Client: My target is a bacterial RND efflux pump membrane fusion protein barrel-sandwich domain-containing protein, possibly just one domain of it: MSLLRLSSILLCFSLAFAKEIKVYAIVEGQVKKVYVKEGDKVKVGNVLVEIDPTLYITRRESLSAELESQKLNLEKVERDFKRYEELFNRDLLSKSEYEDWKNRYERERSRYISLQAQVERINKLIEYCTLRAPTNGVIRKVLIREGSFVNGTMIPQTLLIMEER

The starting design is a 78-residue minibinder: SKEEKEFIKAYNKMQQAIKNGTAEEIVDAFTDAAKVYSSSYFNKMADLLLFLIKEQKILDEKTIKKIKKNIKKIFEEQ

In silico complex, binder last:
């Protein structure tokens, strides 16, 4: 009786520690490579699946070039504004003229910040094209293969299932 | 499936609030969505949507921080 109940408790405790983890796509694209198969042991950070990031990479290149152009423009407008701010402080510029230069500087600065945010968003999209193991574990099921189209932009799409160890 | 319909409903509520809603409606939509999605999925989705919101100046930084705080609290209570 007592040995049988102890074995049942140990089995239940063991099952409570067996955590199933679903690895989701959150981007849309074609699976470029699957690095794992069912039964594989993986460590945290190991690459499991790569979704083709090419369109995101080319968009990032375009946005980064625009960001650099705007950086140079902002630097010029900032120098101009600083000069006119000094004239205003010495009563050598009207308030209307000062506000025009201040507003131009603030608009160009806001555009620069917006471009930085766009680049950062693209960097995150590229990062999410590479799916990595969130924990150590064993691959239980692989639900996709190379060439599969996936779309996890709205509904989570499970790519594989692993067991945490 | 019912689960997929719940995901679509939550997603569409956030999109409608971002497009046509007040700051309060956006906060509420993100809070409600956090109750539908898993933390591992929604944290990434929310991160991407909040960059868009910031890029388009739809919300100020204070409200964005409130959304992030609300999401974190919901997932810690689960």
């Amino acid at each position: 009786m007592s040995l049988l109940r102890l074995s049942s408790i140990l089995l239940c405790f063991s099952l409570a520690f067996a955590k199933e983890i679903k690895v989701y796509a959150i981007v849309e694209g074609q699976v470029k490579k699957v690095y794992v198969k069912e039964g594989d042991k993986v460590k945290v950070g190991n690459v499991l699946v790569e979704i083709d990031p090419t369109l995101y990479i080319t968009r990032r290149e375009s946005l980064s070039a625009e960001l650099e152009s705007q950086k140079l423009n902002l630097e010029k407008v900032e120098r101009d504004f600083k000069r006119y701010e000094e004239l205003f402080n010495r009563d050598l510029l009207s308030k209307s003229e000062y506000e025009d230069w201040k507003n131009r500087y603030e608009r160009e600065r806001s555009r620069y910040i917006s471009l930085q945010a766009q680049v950062e968003r693209i960097n995150k999209l590229i990062e999410y094209c590479t799916l990595r193991a969130p924990t150590n574990g064993v691959i239980r099921k692989v639900l996709i293969r190379e060439g599969s189209f996936v779309n996890g932009t709205m509904i989570p799409q499970t790519l594989l299932i692993m067991e945490e160890r | 499936s019912k689960e997929e319909k719940e995901f679509i409903k939550a997603y569409n509520k956030m999109q409608q609030a971002i497009k046509n809603g007040t700051a309060e409606e956006i906060v509420d939509a993100f809070t409600d969505a956090a109750k539908v999605y898993s933390s591992s999925y929604f944290n990434k989705m929310a991160d991407l949507l909040l960059f868009l919101i910031k890029e388009q100046k739809i919300l100020d930084e204070k409200t964005i921080k409130k959304i992030k705080k609300n999401i974190k609290k919901i997932f810690e209570e689960q």

What does the site look like?

Consultant: One part consists of strand and loop residues, chiefly target Y24, I26 and the stretch from G152 to P156. The other is a helical surface that includes target S110, Q118, R121, K124, L125 and Y128. The binder's first helix meets the loop, and its third helix spans both parts. All structures and binding effects here are predictions, and none is measured.

Client: The first trial is Y37V. What happens?

Consultant: Y37, in a binder loop, hydrogen-bonds to the backbone of target M154 and rests against P156. With valine, predicted binding is much weaker, and the binder has no reliable placement. Valine is short and has no hydroxyl, so it probably cannot reach the target loop as tyrosine does.

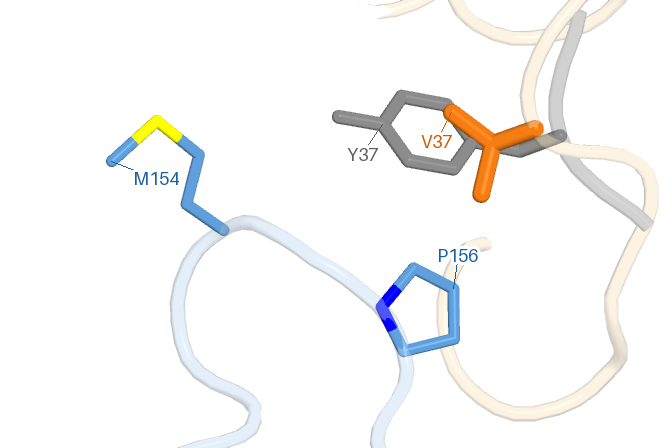
Y37V laid onto the earlier pose near target M154 and P156, with the old side chain gray, the new one orange and target residues blue. In every panel, a dashed line is a polar contact in that particular model; a bond that most other predictions lack is treated as absent in the text.

Client: What about S38E+M45N?

Consultant: Binder loop residue S38 grazes target Y24, while M45, on the third helix, lies against target M154. The predicted effect is negative, and the binding geometry becomes uncertain. Asparagine may give up useful packing, or glutamate may suit the loop poorly; the pair cannot separate these explanations.

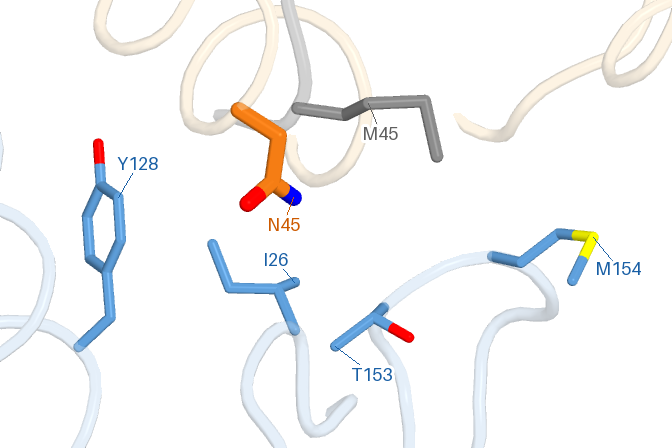
M45N on the earlier pose, with target I26, Y128, T153 and M154.

Client: And N12E+Y37F?

Consultant: N12, on the first helix, has only marginal contact with target M154, whose backbone Y37 bonds to. This variant is far less likely to bind, by the model, and its contacts are unresolved. Phenylalanine keeps the ring but, like valine, lacks the hydroxyl. That points to the hydrogen bond, although N12E may contribute.

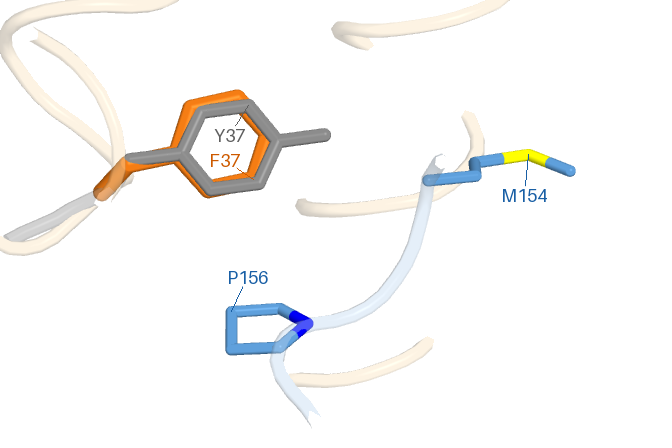
Y37F on the earlier pose, beside target M154 and P156.

Client: How does L48F fare?

Consultant: L48, on the third helix, sits against target L125 and Y128. The variant is expected to be a much weaker binder. No dependable arrangement emerges, but since both side chains are hydrophobic, shape is the likely problem: a broad, rigid ring may not fit where leucine does.

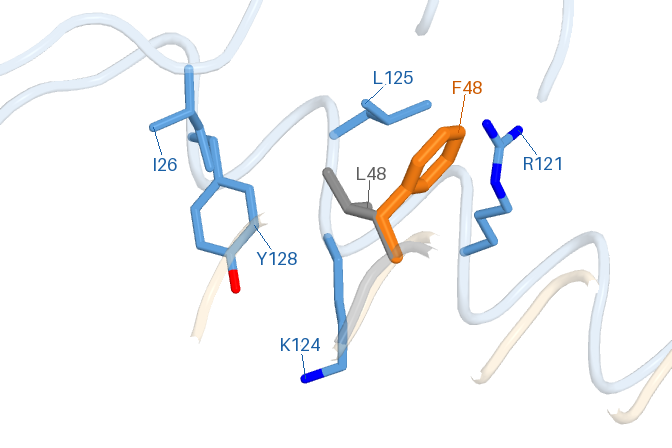
L48F on the earlier pose, among target I26, R121, K124, L125 and Y128.

Client: What does I8Q+N12E do?

Consultant: Both are on the first helix, where I8 contacts target M154 and I155 and N12 just reaches M154. The predicted effect is strongly negative, with no trustworthy docking. Polar glutamine probably covers these greasy side chains poorly, though the added charge could also hurt.

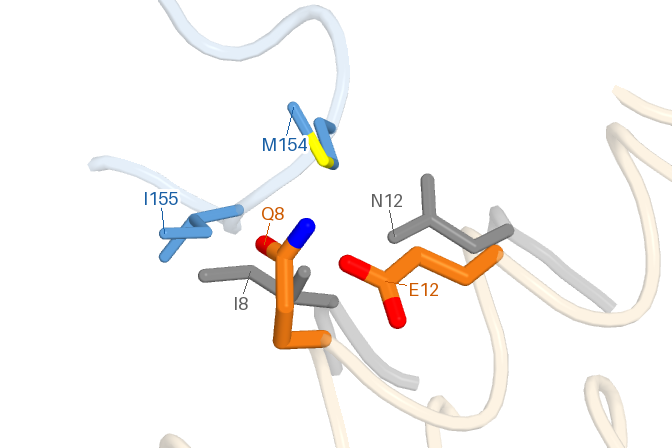
I8Q+N12E on the earlier pose, facing target M154 and I155.

Client: And K57Y?

Consultant: K57, in the loop after the third helix, only brushes target S110. Tyrosine there is far inferior by the score, and the binder's position is unclear. So faint a starting contact does not explain a loss this large.

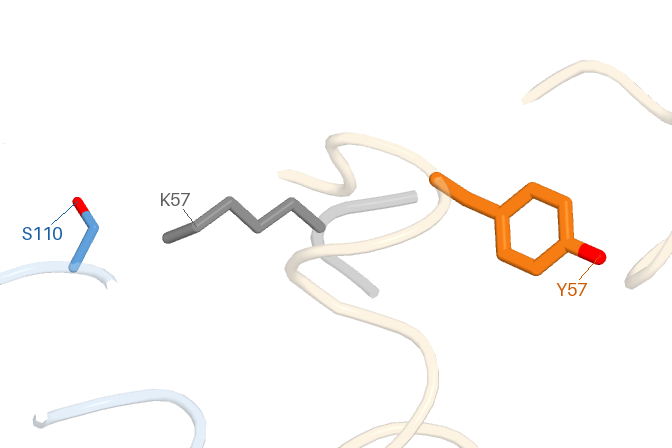
K57Y on the earlier pose, near target S110.

Client: What comes of F7Y+K44P?

Consultant: F7, on the first helix, leans on target I155 and P156; K44, on the third, lies along target I26 and Y128. Predicted binding is weaker, and the new contacts cannot be assigned. Proline is a plausible cause because it interrupts a helix's backbone hydrogen bonds, but this trial does not isolate it.

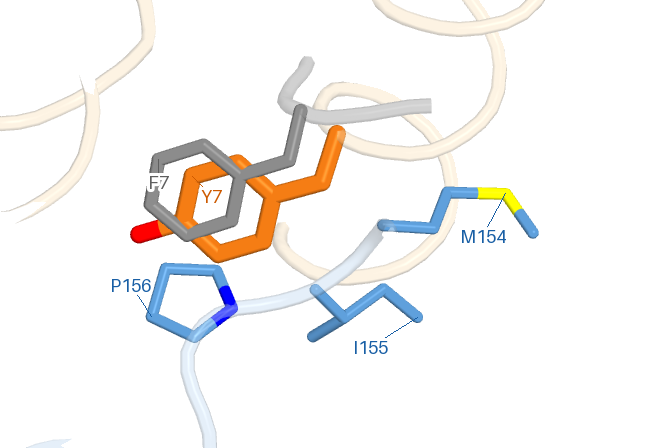
F7Y with target M154, I155 and P156.

Client: How about S38L+K44E?

Consultant: Binder S38 skims target Y24, and K44 meets target I26 and Y128. By the model, this pair is much less likely to bind, and it finds no clear position. Glutamate reverses lysine's charge and shortens the hydrocarbon stretch available for packing. Either could matter, as could leucine's bulk in the loop.

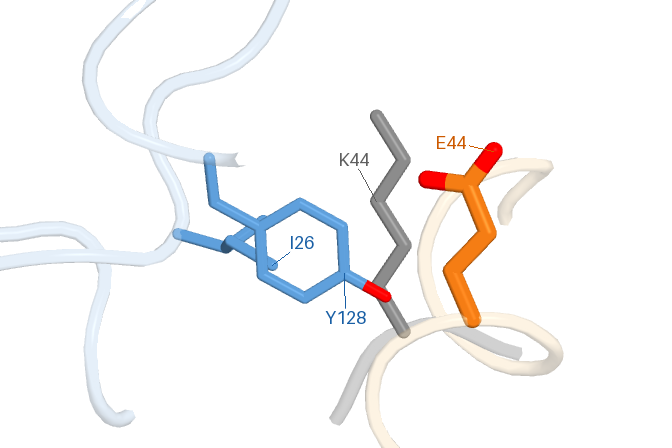
K44E on the earlier pose, beside target I26 and Y128.

Client: And K44H+D47L?

Consultant: Along with K44 and its contacts to target I26 and Y128, this changes D47, a helical turn away, which forms a salt bridge with target K124. The result is far inferior by the score and leaves the interface undefined. Histidine may not mimic lysine's flexible reach, and leucine cannot make aspartate's polar interactions.

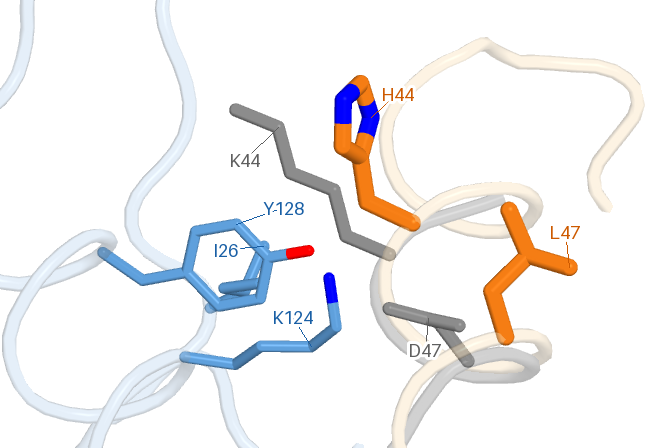
K44H+D47L on the earlier pose, with target I26, K124 and Y128.

Client: What happens with F7W+D47G?

Consultant: Binder F7 covers target I155 and P156, while D47 pairs with target K124. Predicted binding is much weaker, without a credible bound arrangement. Tryptophan may be too large, while glycine removes a side chain and tends to loosen helices. Their shares of the loss are unknown.

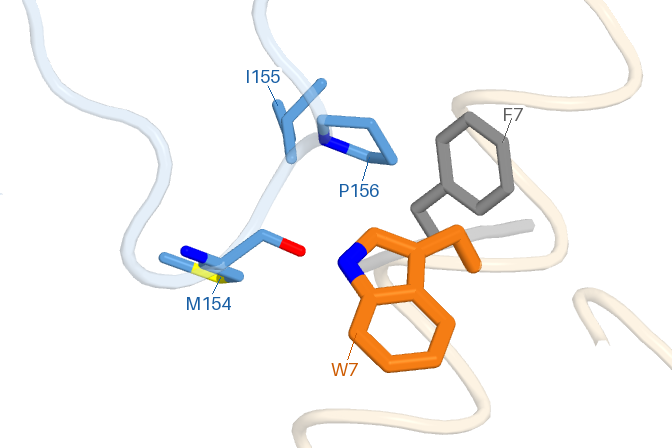
F7W on the earlier pose, near target M154, I155 and P156.

Client: What about Y41R?

Consultant: Y41, on the third helix, nestles among target Y24, I26, G152 and P156 and hydrogen-bonds to the backbone of G152 and M154. The mutation has a large negative predicted effect, and placement becomes unreliable. Arginine can donate hydrogen bonds, but its charged, flexible side chain is probably a poor substitute for a ring in these largely nonpolar surroundings.

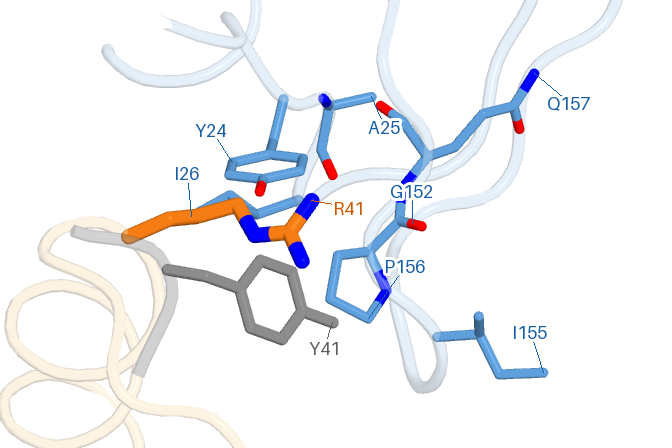
Y41R on the earlier pose, among target residues including Y24, I26, G152 and P156.

Client: And I8Y?

Consultant: Binder I8 rests on target M154 and I155. With tyrosine, the design is expected to be a weaker binder, and its contacts are uncertain. Together with the glutamine variant, this suggests that a compact, nonpolar side chain suits the position.

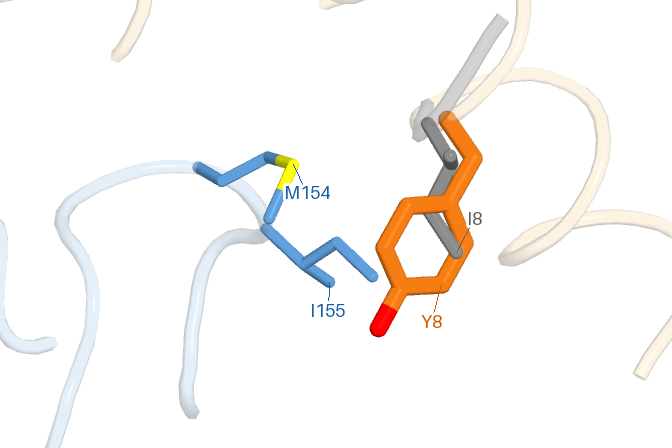
I8Y with target M154 and I155.

Client: What does D47M do?

Consultant: It replaces the binder aspartate paired with target K124. The variant is far less likely to bind, by the model, and has no settled placement. Methionine, leucine and glycine all lack a polar side-chain group, which may be the common problem, though only methionine is tried alone. The starting sequence remains the best design so far.

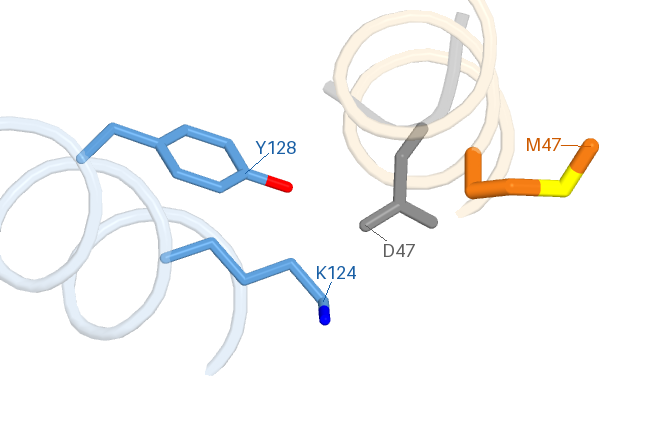
D47M on the earlier pose, beside target K124 and Y128.

Client: How does L52R fare?

Consultant: L52, on the third helix, makes no consistent contact with the target. Predicted binding is much stronger, and this becomes the best design so far. R52 itself only grazes target R121. Elsewhere, binder K57 now rests on target S110, and D47 loses its salt bridge to target K124, so that bridge appears dispensable. These contacts hardly explain the size of the gain; a polar residue here may help the helix sit more favorably.

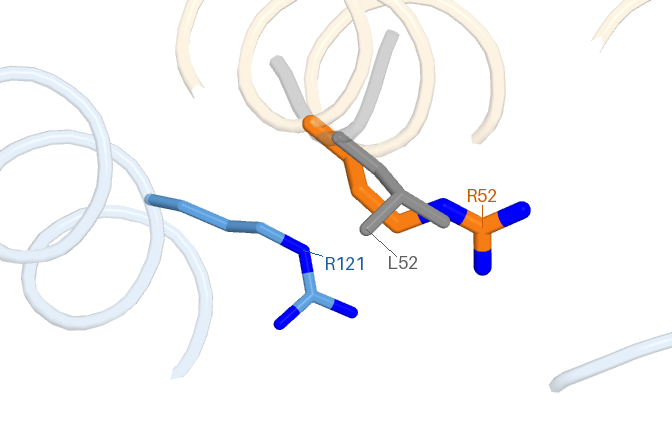
L52R with target R121.

Client: On that background, what about F7Y+R52K?

Consultant: Binder F7 lies against target I155 and P156, and R52 is at the fringe of target R121. The pair is superior by the score, and both mutations carry forward. Y7 keeps the same partners, while K52 still only brushes R121, so the contacts do not reveal which helps. Tyrosine is evidently tolerated here, which strengthens the suspicion against proline in F7Y+K44P.

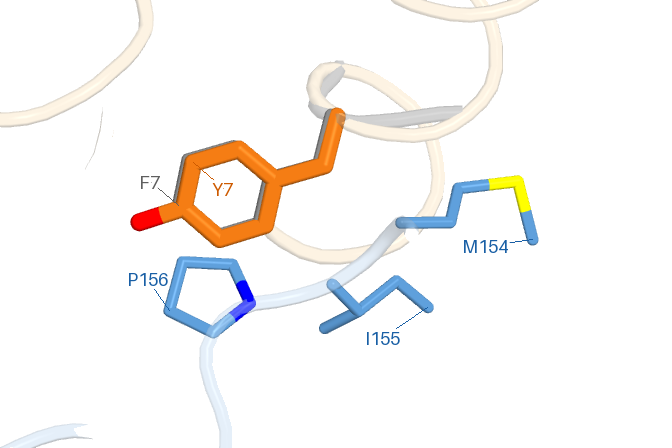
F7Y beside target M154, I155 and P156.

Client: And S38P+I74V?

Consultant: Binder S38 lightly touches target Y24; I74, on the fourth helix, has no regular target partner. The predicted effect is positive, making this the best design so far. P38 fits against target Y24 and P156, binder Y41 gains contact with target I155, and V74 stays out of the interface. Proline may stiffen the loop while adding nonpolar surface, although an indirect contribution from I74V cannot be excluded.

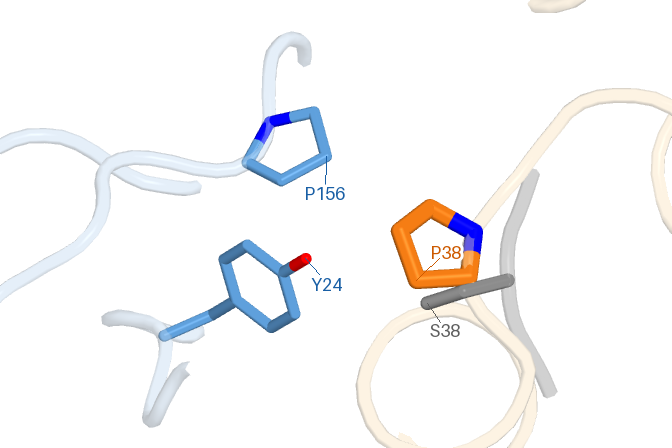
S38P with target Y24 and P156.

Client: What comes of Y41K+E55H?

Consultant: Binder Y41 touches target Y24, I26, G152, I155 and P156 and bonds to the loop backbone. E55, farther along the same helix, hydrogen-bonds to target Q118. This variant is expected to be a far weaker binder, with no dependable geometry, and is not kept. Lysine echoes the arginine result, again suggesting a need for tyrosine's ring, but E55H may add to the loss.

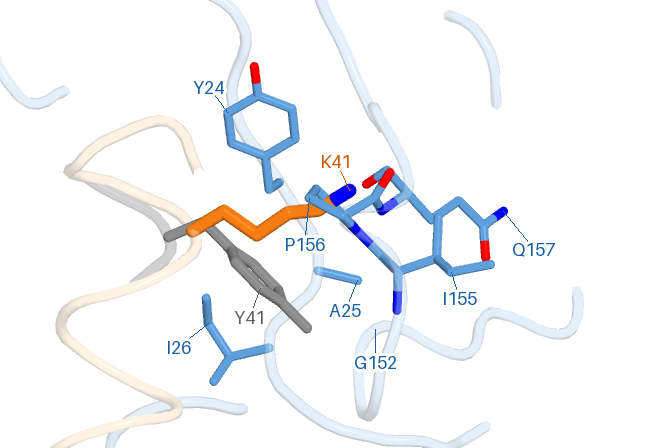
Y41K on the earlier pose, among target residues including Y24, I26, G152 and P156.

Client: How about M45K+F75Y?

Consultant: Binder M45 sits against target M154, while F75, on the fourth helix, has no persistent target contact. Predicted binding is essentially unchanged, so neither mutation carries forward. K45 contacts target T153 and hydrogen-bonds to the backbone of I26, G152 and T153. Binder Y41 trades its backbone bond to target M154 for one to T153, and Y75 gains no partner. The new bonds may merely offset the lost methionine packing and the cost of drawing a charge out of water.

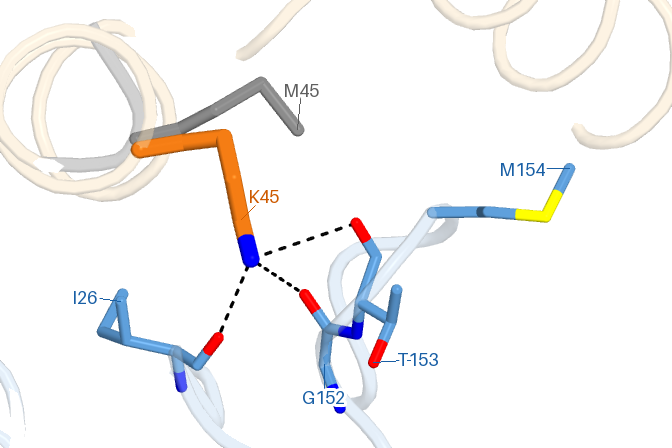
M45K with target I26, G152, T153 and M154.

Client: Which design is best overall?

Consultant: The one with F7Y+S38P+L52K+I74V relative to the start. Its predicted binding is much stronger than the starting design's, and its interface is modelled with confidence: SKEEKEYIKAYNKMQQAIKNGTAEEIVDAFTDAAKVYPSSYFNKMADLLLFKIKEQKILDEKTIKKIKKNIKKVFEEQ

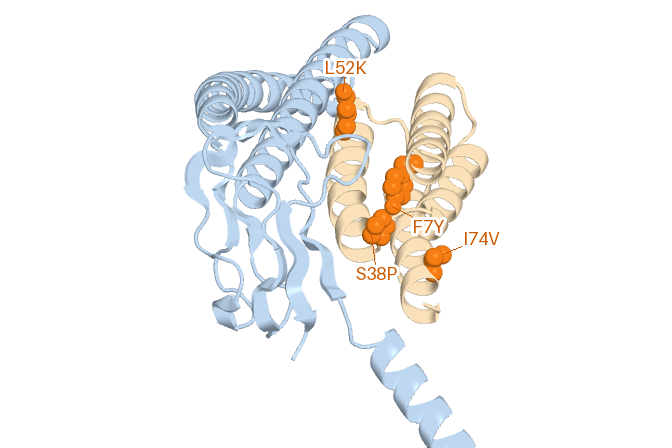
The whole final complex, with the target pale blue, the binder pale orange and side chains that differ from the start as orange spheres.

Client: So what does this target want from a binder?

Consultant: The predictions favor covering the target's M154, I155 and P156 with nonpolar surface while hydrogen-bonding to that loop's backbone. Binder Y37 and Y41 each do both. Around them, the favored set is tyrosine or phenylalanine at 7, compact hydrophobic I8, aromatic Y11 and proline at 38. Position 45 appears to accept either methionine packing or lysine hydrogen bonds.

Along the target helix, they favor binder K44 against target Y128 and nearby I26, leucine at 48 against target K124, L125 and Y128, and F51 against target E120, R121 and K124. Polar residues complete this side in the final design: binder D47, E55 and K57 hydrogen-bond to target Y128, Q118 and S110, respectively. At binder position 52, arginine or lysine is preferred to leucine despite little direct contact.

The predictions argue against removing the hydroxyl at binder position 37, putting a positive charge at 41, placing aromatic rings at 8, 48 or 57, and making 47 nonpolar. Replacing K44 or putting tryptophan at 7 also looks unfavorable, though that evidence comes only from paired mutations.